The target was KLLA0F16731p from Kluyveromyces.

Target sequence: MTTSTADKMLKTLFVSLLDKNDRPLLVHAMDTESSQLEIKYNVLSNLALDYFGETTKGNMDAPPFYLFEMHEIVVYGEYLGQKGLKIVIGFNMREDDAIVPFFQKVKLYYLKSVINPFNDDWINQIRHKLDTLQLD

Starting minibinder: MSRLQRRVARLKRVLEESFKRLAEKSGNPRRNRRLYRIFQKLIERFARRNRRGSLKSRVELIAEILDVIDAFSN

Folding the sequences together gives this model.
């Protein structure tokens, strides 16, 4: 039995993809009624860029790293060094191991989308995949 | 332009784009304009106080912005 003391379940709140020039390619709120929360997640993604410098200073690929927590949103990051892509995912709680599969899925969605050089709509394809991403 | 100025400019642009999208979906344009003006003032005050733009000071700015967002979401 590994349940939290508060009966809380891990939720993904937002997923962000940022390019090597720190421009957001996608900032996606998982709650479909959350377009009014888009501002919050864009701001958190902007802050996450500041934390990447020390956390990803290692050699190659970094595992998802805890970056910070603010206002009950726990933010993790991962750098795909070969592409310069930064992946930022916000969760409702800190779960260093349980968040790994979500990063793996997001990486897969990205890699599948960019393999096709004629796919001009790849960001929207990733967005649609994220709309169907299930927690737990 | 310094790294701080670029990061502040990026944050401003992100906020502007987000409010434009929100205005298209939200039925409360007066609240949205007020919120945007509050953010503009917060960012301008931050830029004046924090020429070097330490991580700590940027965290404080973001926390203020989140507090305002939460207050207006109710």
């Amino acid at each position: 039995m590994t349940t939290s003391t508060a009966d809380k379940m891990l939720k993904t709140l937002f997923v962000s993809l940022l390019d090597k020039n720190d421009r957001p390619l996608l900032v996606h709120a998982m709650d479909t009624e959350s377009s009014q929360l888009e501002i919050k997640y864009n701001v958190l993604s902007n802050l996450a860029l500041d934390y990447f410098g020390e956390t990803t200073k290692g050699n190659m690929d970094a595992p998802p790293f805890y970056l910070f927590e603010m206002h009950e949103i726990v933010v993790y990051g991962e750098y795909l060094g070969q592409k310069g892509l930064k992946i930022v995912i916000g969760f409702n709680m800190r779960e260093d191991d349980a968040i790994v599969p979500f990063f793996q899925k997001v990486k897969l969605y990205y890699l599948k989308s960019v393999i096709n050089p004629f796919n001009d709509d790849w960001i929207n394809q990733i967005r649609h995949k994220l709309d169907t991403l299930q927690l737990d | 332009m310094s790294r701080l100025q670029r990061r502040v400019a990026r944050l401003k642009r992100v906020l502007e784009e987000s409010f434009k999208r929100l205005a298209e979906k939200s039925g409360n344009p007066r609240r949205n304009r007020r919120l945007y003006r509050i953010f503009q003032k917060l960012i301008e005050r931050f830029a004046r106080r924090n020429r070097r733009g330490s991580l700590k000071s940027r965290v404080e700015l973001i926390a203020e912005i989140l507090d305002v967002i939460d207050a207006f979401s109710n």

Nothing was tested at the bench, so all structures and effects on binding here are computed predictions.

The first design made the change Leu66Glu in the binder's third helix, and predicted affinity was far lower. Leu66 had rested against the target's Lys40, Leu44, Met70 and His71, whereas the glutamate version could not be placed reliably. Burying a charge in this largely greasy patch probably cost more than the nearby lysine could repay. The starting sequence remained the template, the best design so far, on which each new one was built.

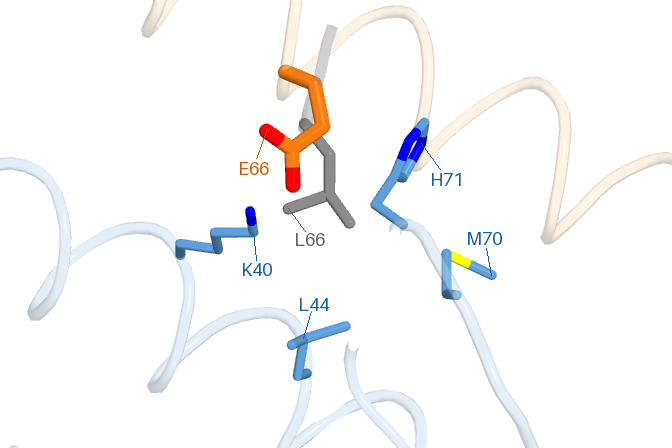
Leu66Glu beside target Lys40, Leu44, Met70 and His71, with the old side chain gray, the new one orange and target residues blue. Only one of the repeated predictions is pictured each time, with dashes for its possible hydrogen bonds; the text counts only contacts that most of the models share.

Arg58Lys/Ile65Val, both in helix 3, left predicted affinity about the same. Lysine kept the arginine's salt bridge to target Asp50, trading its packing there for a hydrogen bond to Asn46. Valine, like isoleucine, only grazed target Val43. Both changes preserved the side chain's basic character, and neither was kept.

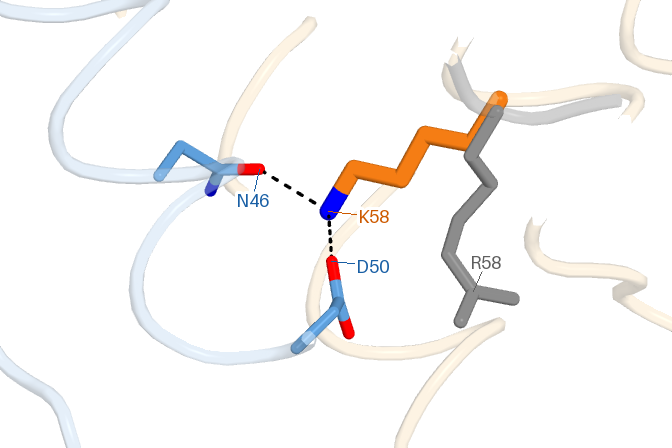
Arg58Lys with target Asn46 and Asp50.

In helix 1, Ser18Phe was predicted to be tolerated, with no real gain. Serine had sat against target Ile39, and the ring reached Gln36 as well. Some new contacts appeared elsewhere, but binder Arg21 lost its salt bridge to target Glu38, so gains and losses may have cancelled.

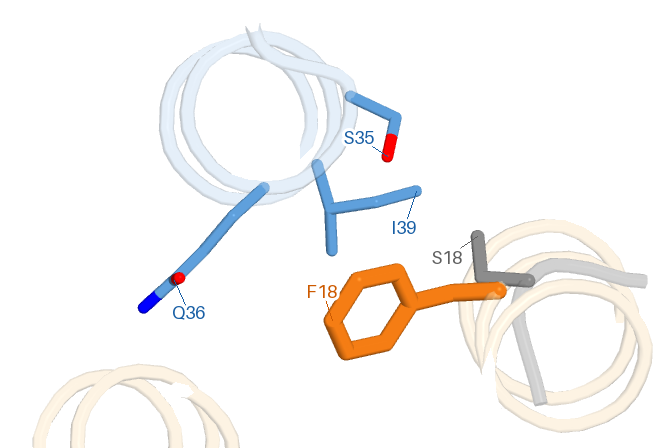
Ser18Phe near target Ser35, Gln36 and Ile39, with the old binder laid onto the new pose.

The helix 3 pair Ile62Leu/Asp70Asn was predicted to bind worse than the template. Leucine still met target Val43 and Leu47 but no longer Met70, and the neutral asparagine gave up the salt bridge to Lys40, merely brushing His71. Nearby, binder Leu66 shifted from target Leu44 toward Val43. Either the altered branching or the missing charge could have been responsible.

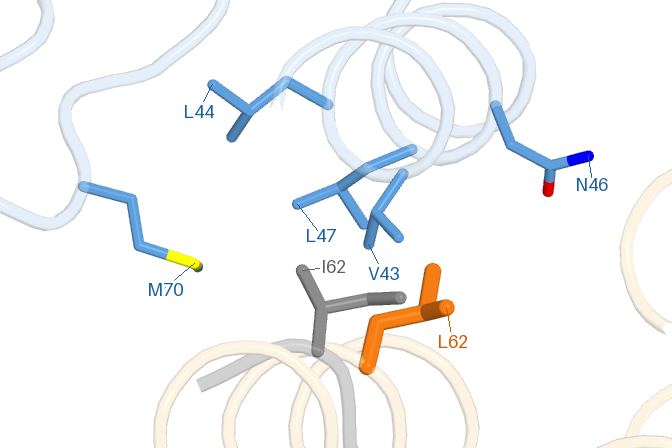
Ile62Leu among target Val43, Leu44, Asn46, Leu47 and Met70.

With Leu22Phe/Leu66Arg, predicted affinity decreased sharply, and no dependable binding arrangement emerged. Leu22, in helix 1, had only skimmed target Ser35, Gln36 and Ile39. The arginine was the likelier culprit, since it replaced a well-packed leucine and brought positive charge toward target Lys40, but the phenylalanine was never tried alone.

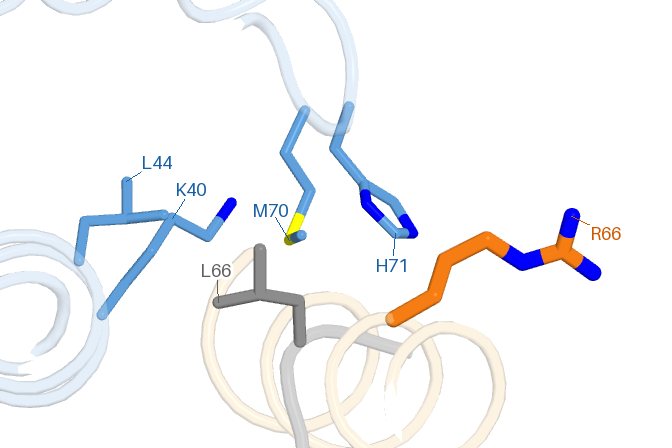
Leu66Arg laid onto the earlier design's pose, with target Lys40, Leu44, Met70 and His71.

Arg10Glu/Asp67Tyr was expected to hurt. Arg10, in helix 1, had lain loosely near target Asp22, Asn46 and Leu49, while Asp67, in helix 3, had hydrogen-bonded to His71. The new complex was too uncertain to read. Repulsion between the glutamate and target Asp22 was one possible cause, and loss of the aspartate's hydrogen bond was another.

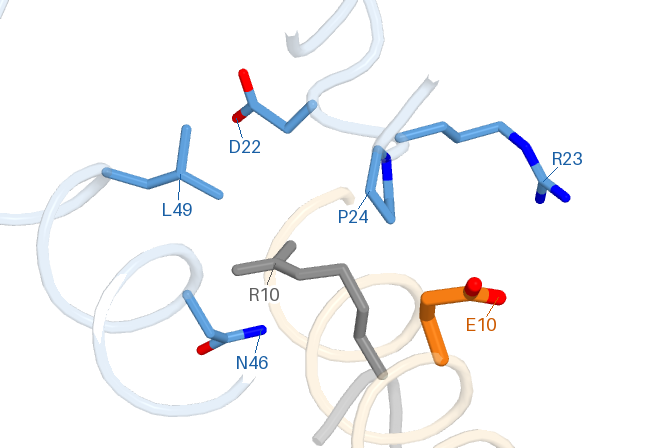
Arg10Glu near target Asp22, Arg23, Pro24, Asn46 and Leu49.

Arg10Ala on its own made little difference to predicted affinity. Alanine retained just a faint contact with target Asn46, and binder Val59 picked up target Met70. The arginine apparently contributed little in this template, which suggested that the previous loss came from the added negative charge, the tyrosine, or both.

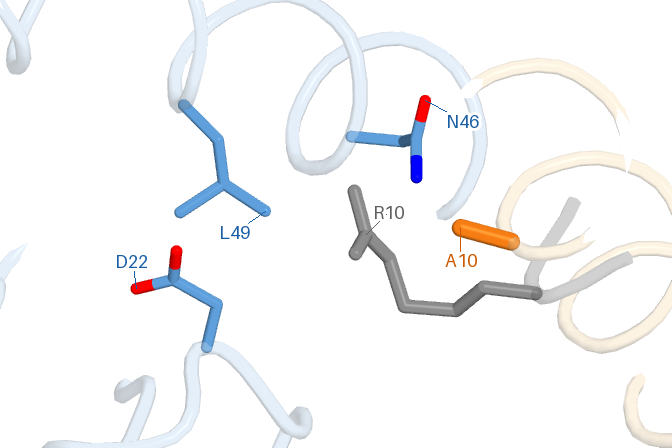
Arg10Ala with target Asp22, Asn46 and Leu49.

Leu66Pro/Asp70Phe was predicted to be highly damaging, and gave no trustworthy pose. It removed both the leucine's packing and the aspartate's salt bridge to target Lys40. Proline also lacks the backbone NH needed for helical hydrogen bonding, so helix 3 itself may have been distorted.

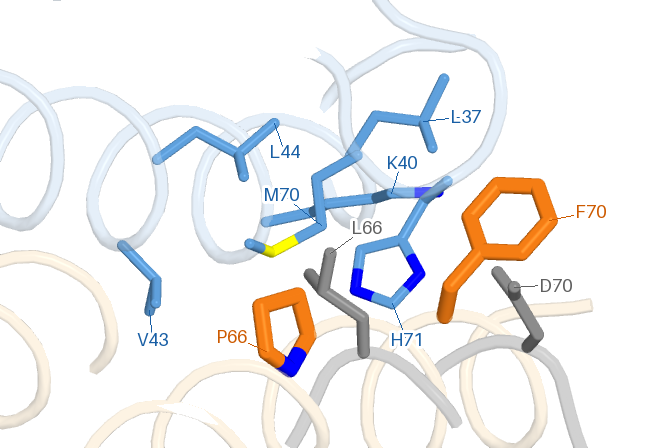
Leu66Pro/Asp70Phe facing target Leu37, Lys40, Val43, Leu44, Met70 and His71.

For Ile65Lys, predicted affinity was much lower, with no convincing placement on the target. Ile65 had made only marginal contact with target Val43, so lost contacts hardly explained this. Since valine had been accepted here, the position probably needed a nonpolar side chain, perhaps to support the binder's own core.

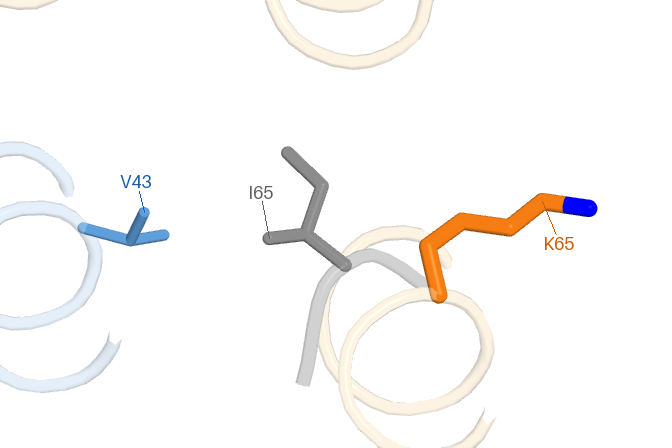
Ile65Lys next to target Val43.

Predicted affinity also decreased with Leu11Ala in helix 1, though less steeply. Leucine had covered target Val43, while alanine came only within loose reach of Asn46. Binder Val14 lost its packing on target Asn42, and Arg21 its salt bridge to Glu38. The leucine's bulk seemed to help seat this helix.

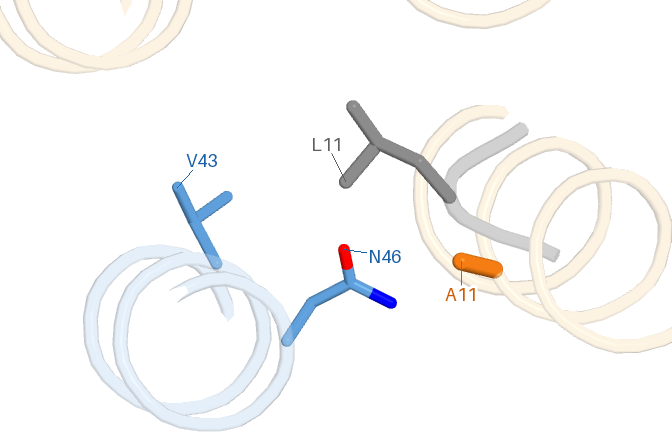
Leu11Ala with target Val43 and Asn46.

Leu15Tyr/Arg21Leu, both in helix 1, was predicted to bind far worse, leaving the pose unresolved. Leu15 had lightly touched target Ile39 and Val43, where a large ring with a hydroxyl might not fit. The second change removed the salt bridge to target Glu38, and the two effects could not be separated.

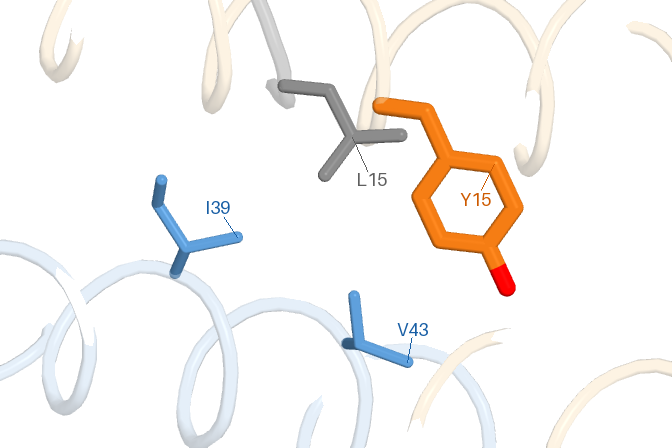
Leu15Tyr beside target Ile39 and Val43.

Next came Lys25Arg/Ile69Asp, and predicted affinity increased. In helix 1, Lys25 had hardly reached target Ser35, but arginine formed a salt bridge with Glu38. In helix 3, aspartate gave up the isoleucine's packing on target Ile39 and Lys40, staying loosely near them and Gln36, where its charge may have suited the lysine. Binder Arg10 also gained a salt bridge to target Asp50 and packing on Leu49, and Val14 settled against Asn46. Neither change could be credited alone, and this design became the template.

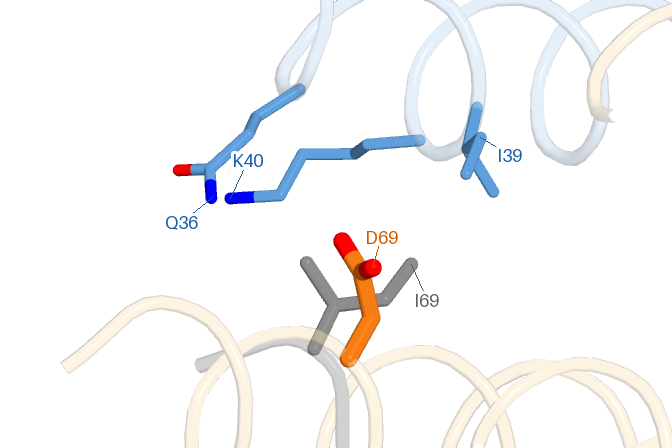
Ile69Asp near target Gln36, Ile39 and Lys40.

On that template, Glu17Asp/Ser18Gly was expected to hurt badly, and no reliable complex was obtained. Glu17 had been on the fringe near target Pro24, and Ser18 had packed against Ile39. Glycine has no side chain to offer, and both new residues favor helices less than those they replaced, so helix 1 may have been weakened.

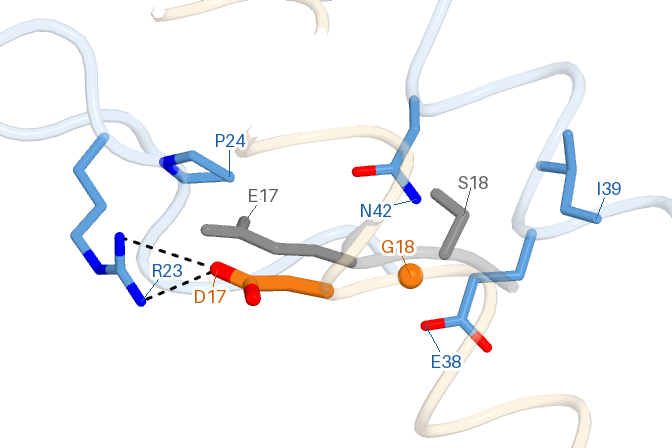
Glu17Asp/Ser18Gly with target Arg23, Pro24, Glu38, Ile39 and Asn42.

Ile62Trp/Leu66Glu gave a much lower predicted affinity, again without a credible pose. These two binder positions had together covered target Lys40, Val43, Leu44, Leu47, Met70 and His71. Tryptophan may have been too large, but the glutamate had already caused a large predicted loss alone, so little could be learned about the ring.

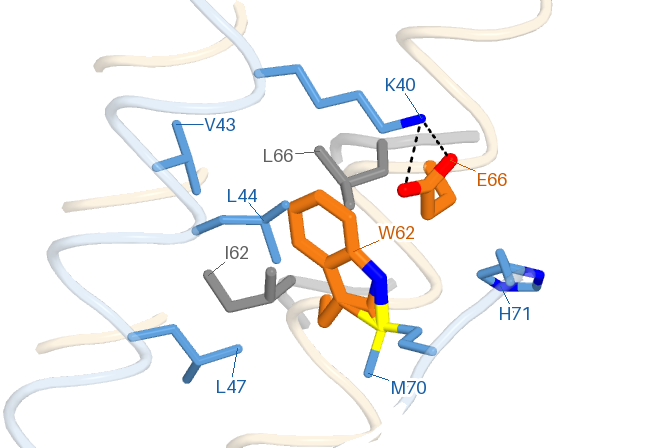
Ile62Trp/Leu66Glu against target Lys40, Val43, Leu44, Leu47, Met70 and His71.

The single change Ile62Thr was predicted to bind far better. Threonine touched the same target residues as isoleucine, Val43, Leu47 and Met70, so its own contacts did not explain the gain. Elsewhere, binder Ile65 now packed on target Val43 and Asp70 hydrogen-bonded to His71. A smaller side chain that kept the beta branch may have let helix 3 sit more snugly, which would fit the poorer predictions for the designs containing leucine or tryptophan. This became the new template.

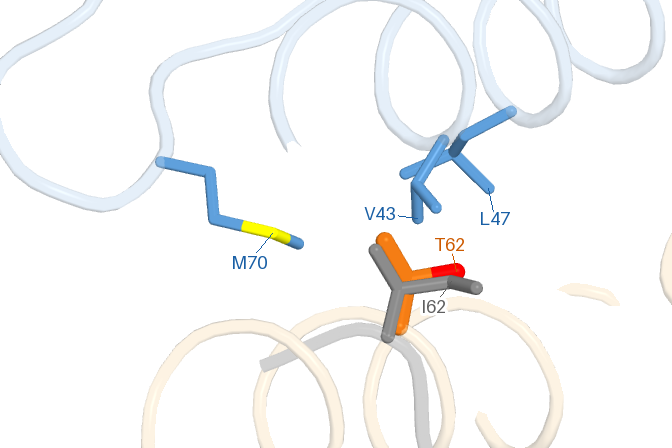
Ile62Thr with target Val43, Leu47 and Met70.

Phe19Tyr in helix 1 lowered predicted affinity greatly. Phenylalanine had packed on target Ile39, but tyrosine made no consistent contact with the target. Binder Leu22 and Phe39 moved against that isoleucine instead, and Leu15 against target Val43. The added hydroxyl was probably hard to accommodate in these nonpolar surroundings and forced some repacking.

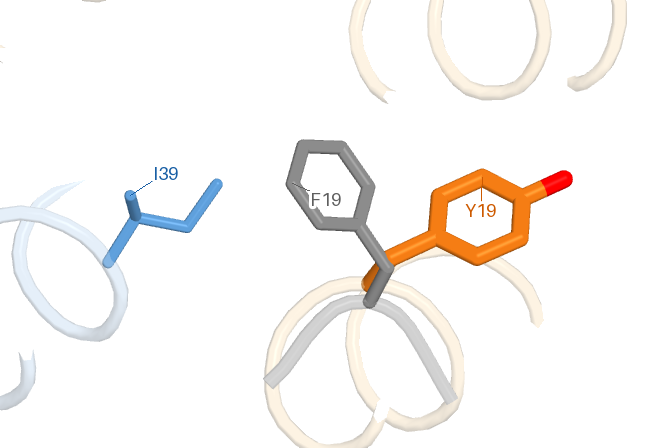
Phe19Tyr beside target Ile39.

Leu15Val was predicted to bind about as well as the template. Leucine had been in slight contact with target Ile39 and Val43, and valine kept only the latter. The position seemed able to spare a carbon while staying aliphatic. The change was not adopted.

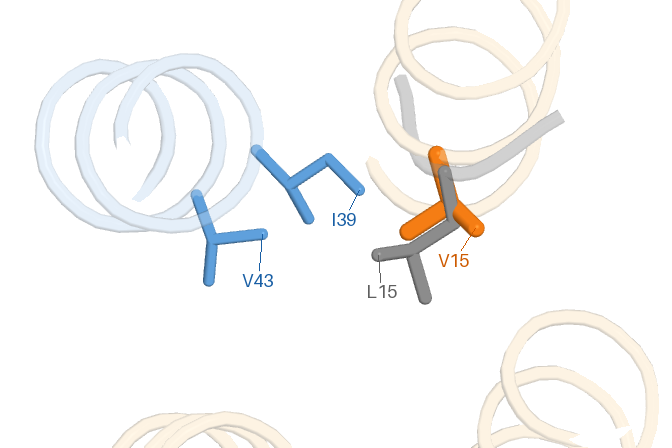
Leu15Val near target Ile39 and Val43.

With Ser18Leu, predicted affinity was essentially unchanged. Leucine extended the serine's contact with target Ile39 to Glu38 and Asn42, while binder Val14 lost target Asn46 and Leu22 moved from Ser35 to Ile39. As with phenylalanine, there appeared to be room for a larger side chain but no net reward, so serine stayed.

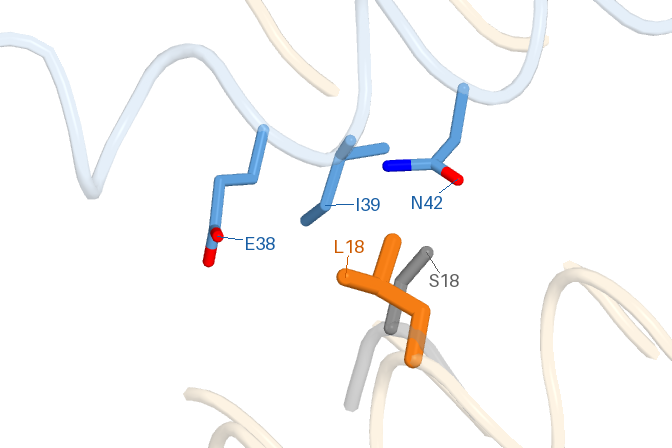
Ser18Leu with target Glu38, Ile39 and Asn42.

Ala63Lys in helix 3 was predicted to be neutral and was not carried forward. Both side chains packed on target Met70. Presumably the lysine's hydrocarbon stem served as the methyl group had, with its charge out in solvent.

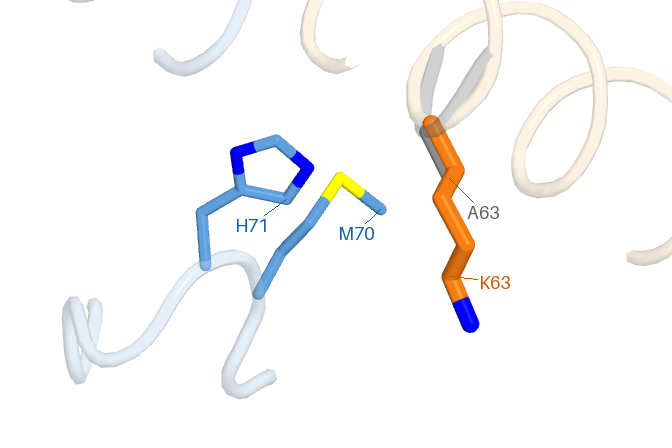
Ala63Lys near target Met70 and His71.

The best design overall therefore carried Lys25Arg/Ile62Thr/Ile69Asp. Its predicted affinity was far higher than that of the starting minibinder, and its interface was modelled with confidence.

Final sequence: MSRLQRRVARLKRVLEESFKRLAERSGNPRRNRRLYRIFQKLIERFARRNRRGSLKSRVELTAEILDVDDAFSN

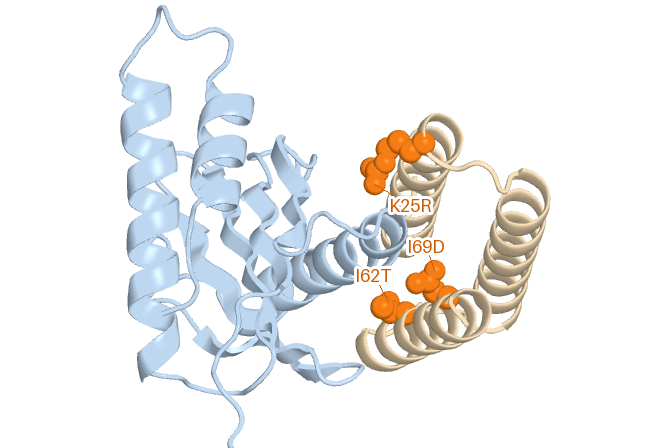
The final complex, with the target pale blue, the binder pale orange and the side chains that differ from the start as orange spheres.

Overall, the predictions favored a binder whose first and third helices covered the target's nonpolar Ile39, Val43, Leu44, Leu47, Tyr51 and Met70. On the binder, that meant leucine at 66 and 11, phenylalanine at 19, a small branched threonine at 62 and an aliphatic residue at 65, with Leu55 and Val59 lying against target Tyr51.

Around that patch, the favored design paired opposite charges. Binder Arg7, Arg10 and Arg58 met target Asp50, with Arg10 also reaching Asp22, and Arg21 and Arg25 met Glu38. Binder Asp70 paired with target Lys40 and joined Asp67 in hydrogen bonding to His71. Asp69 was favored too, though only tried together with Arg25.

Binder positions 18 and 63 accepted larger side chains, and 15 a smaller one, without predicted benefit. The clearest things to avoid were a charge at 65 or 66, a hydroxyl on the ring at 19 and trimming Leu11 to alanine. Proline or glycine within the contacting helices and bulky rings at 15 or 62 also looked unfavorable, although each was seen only alongside another change.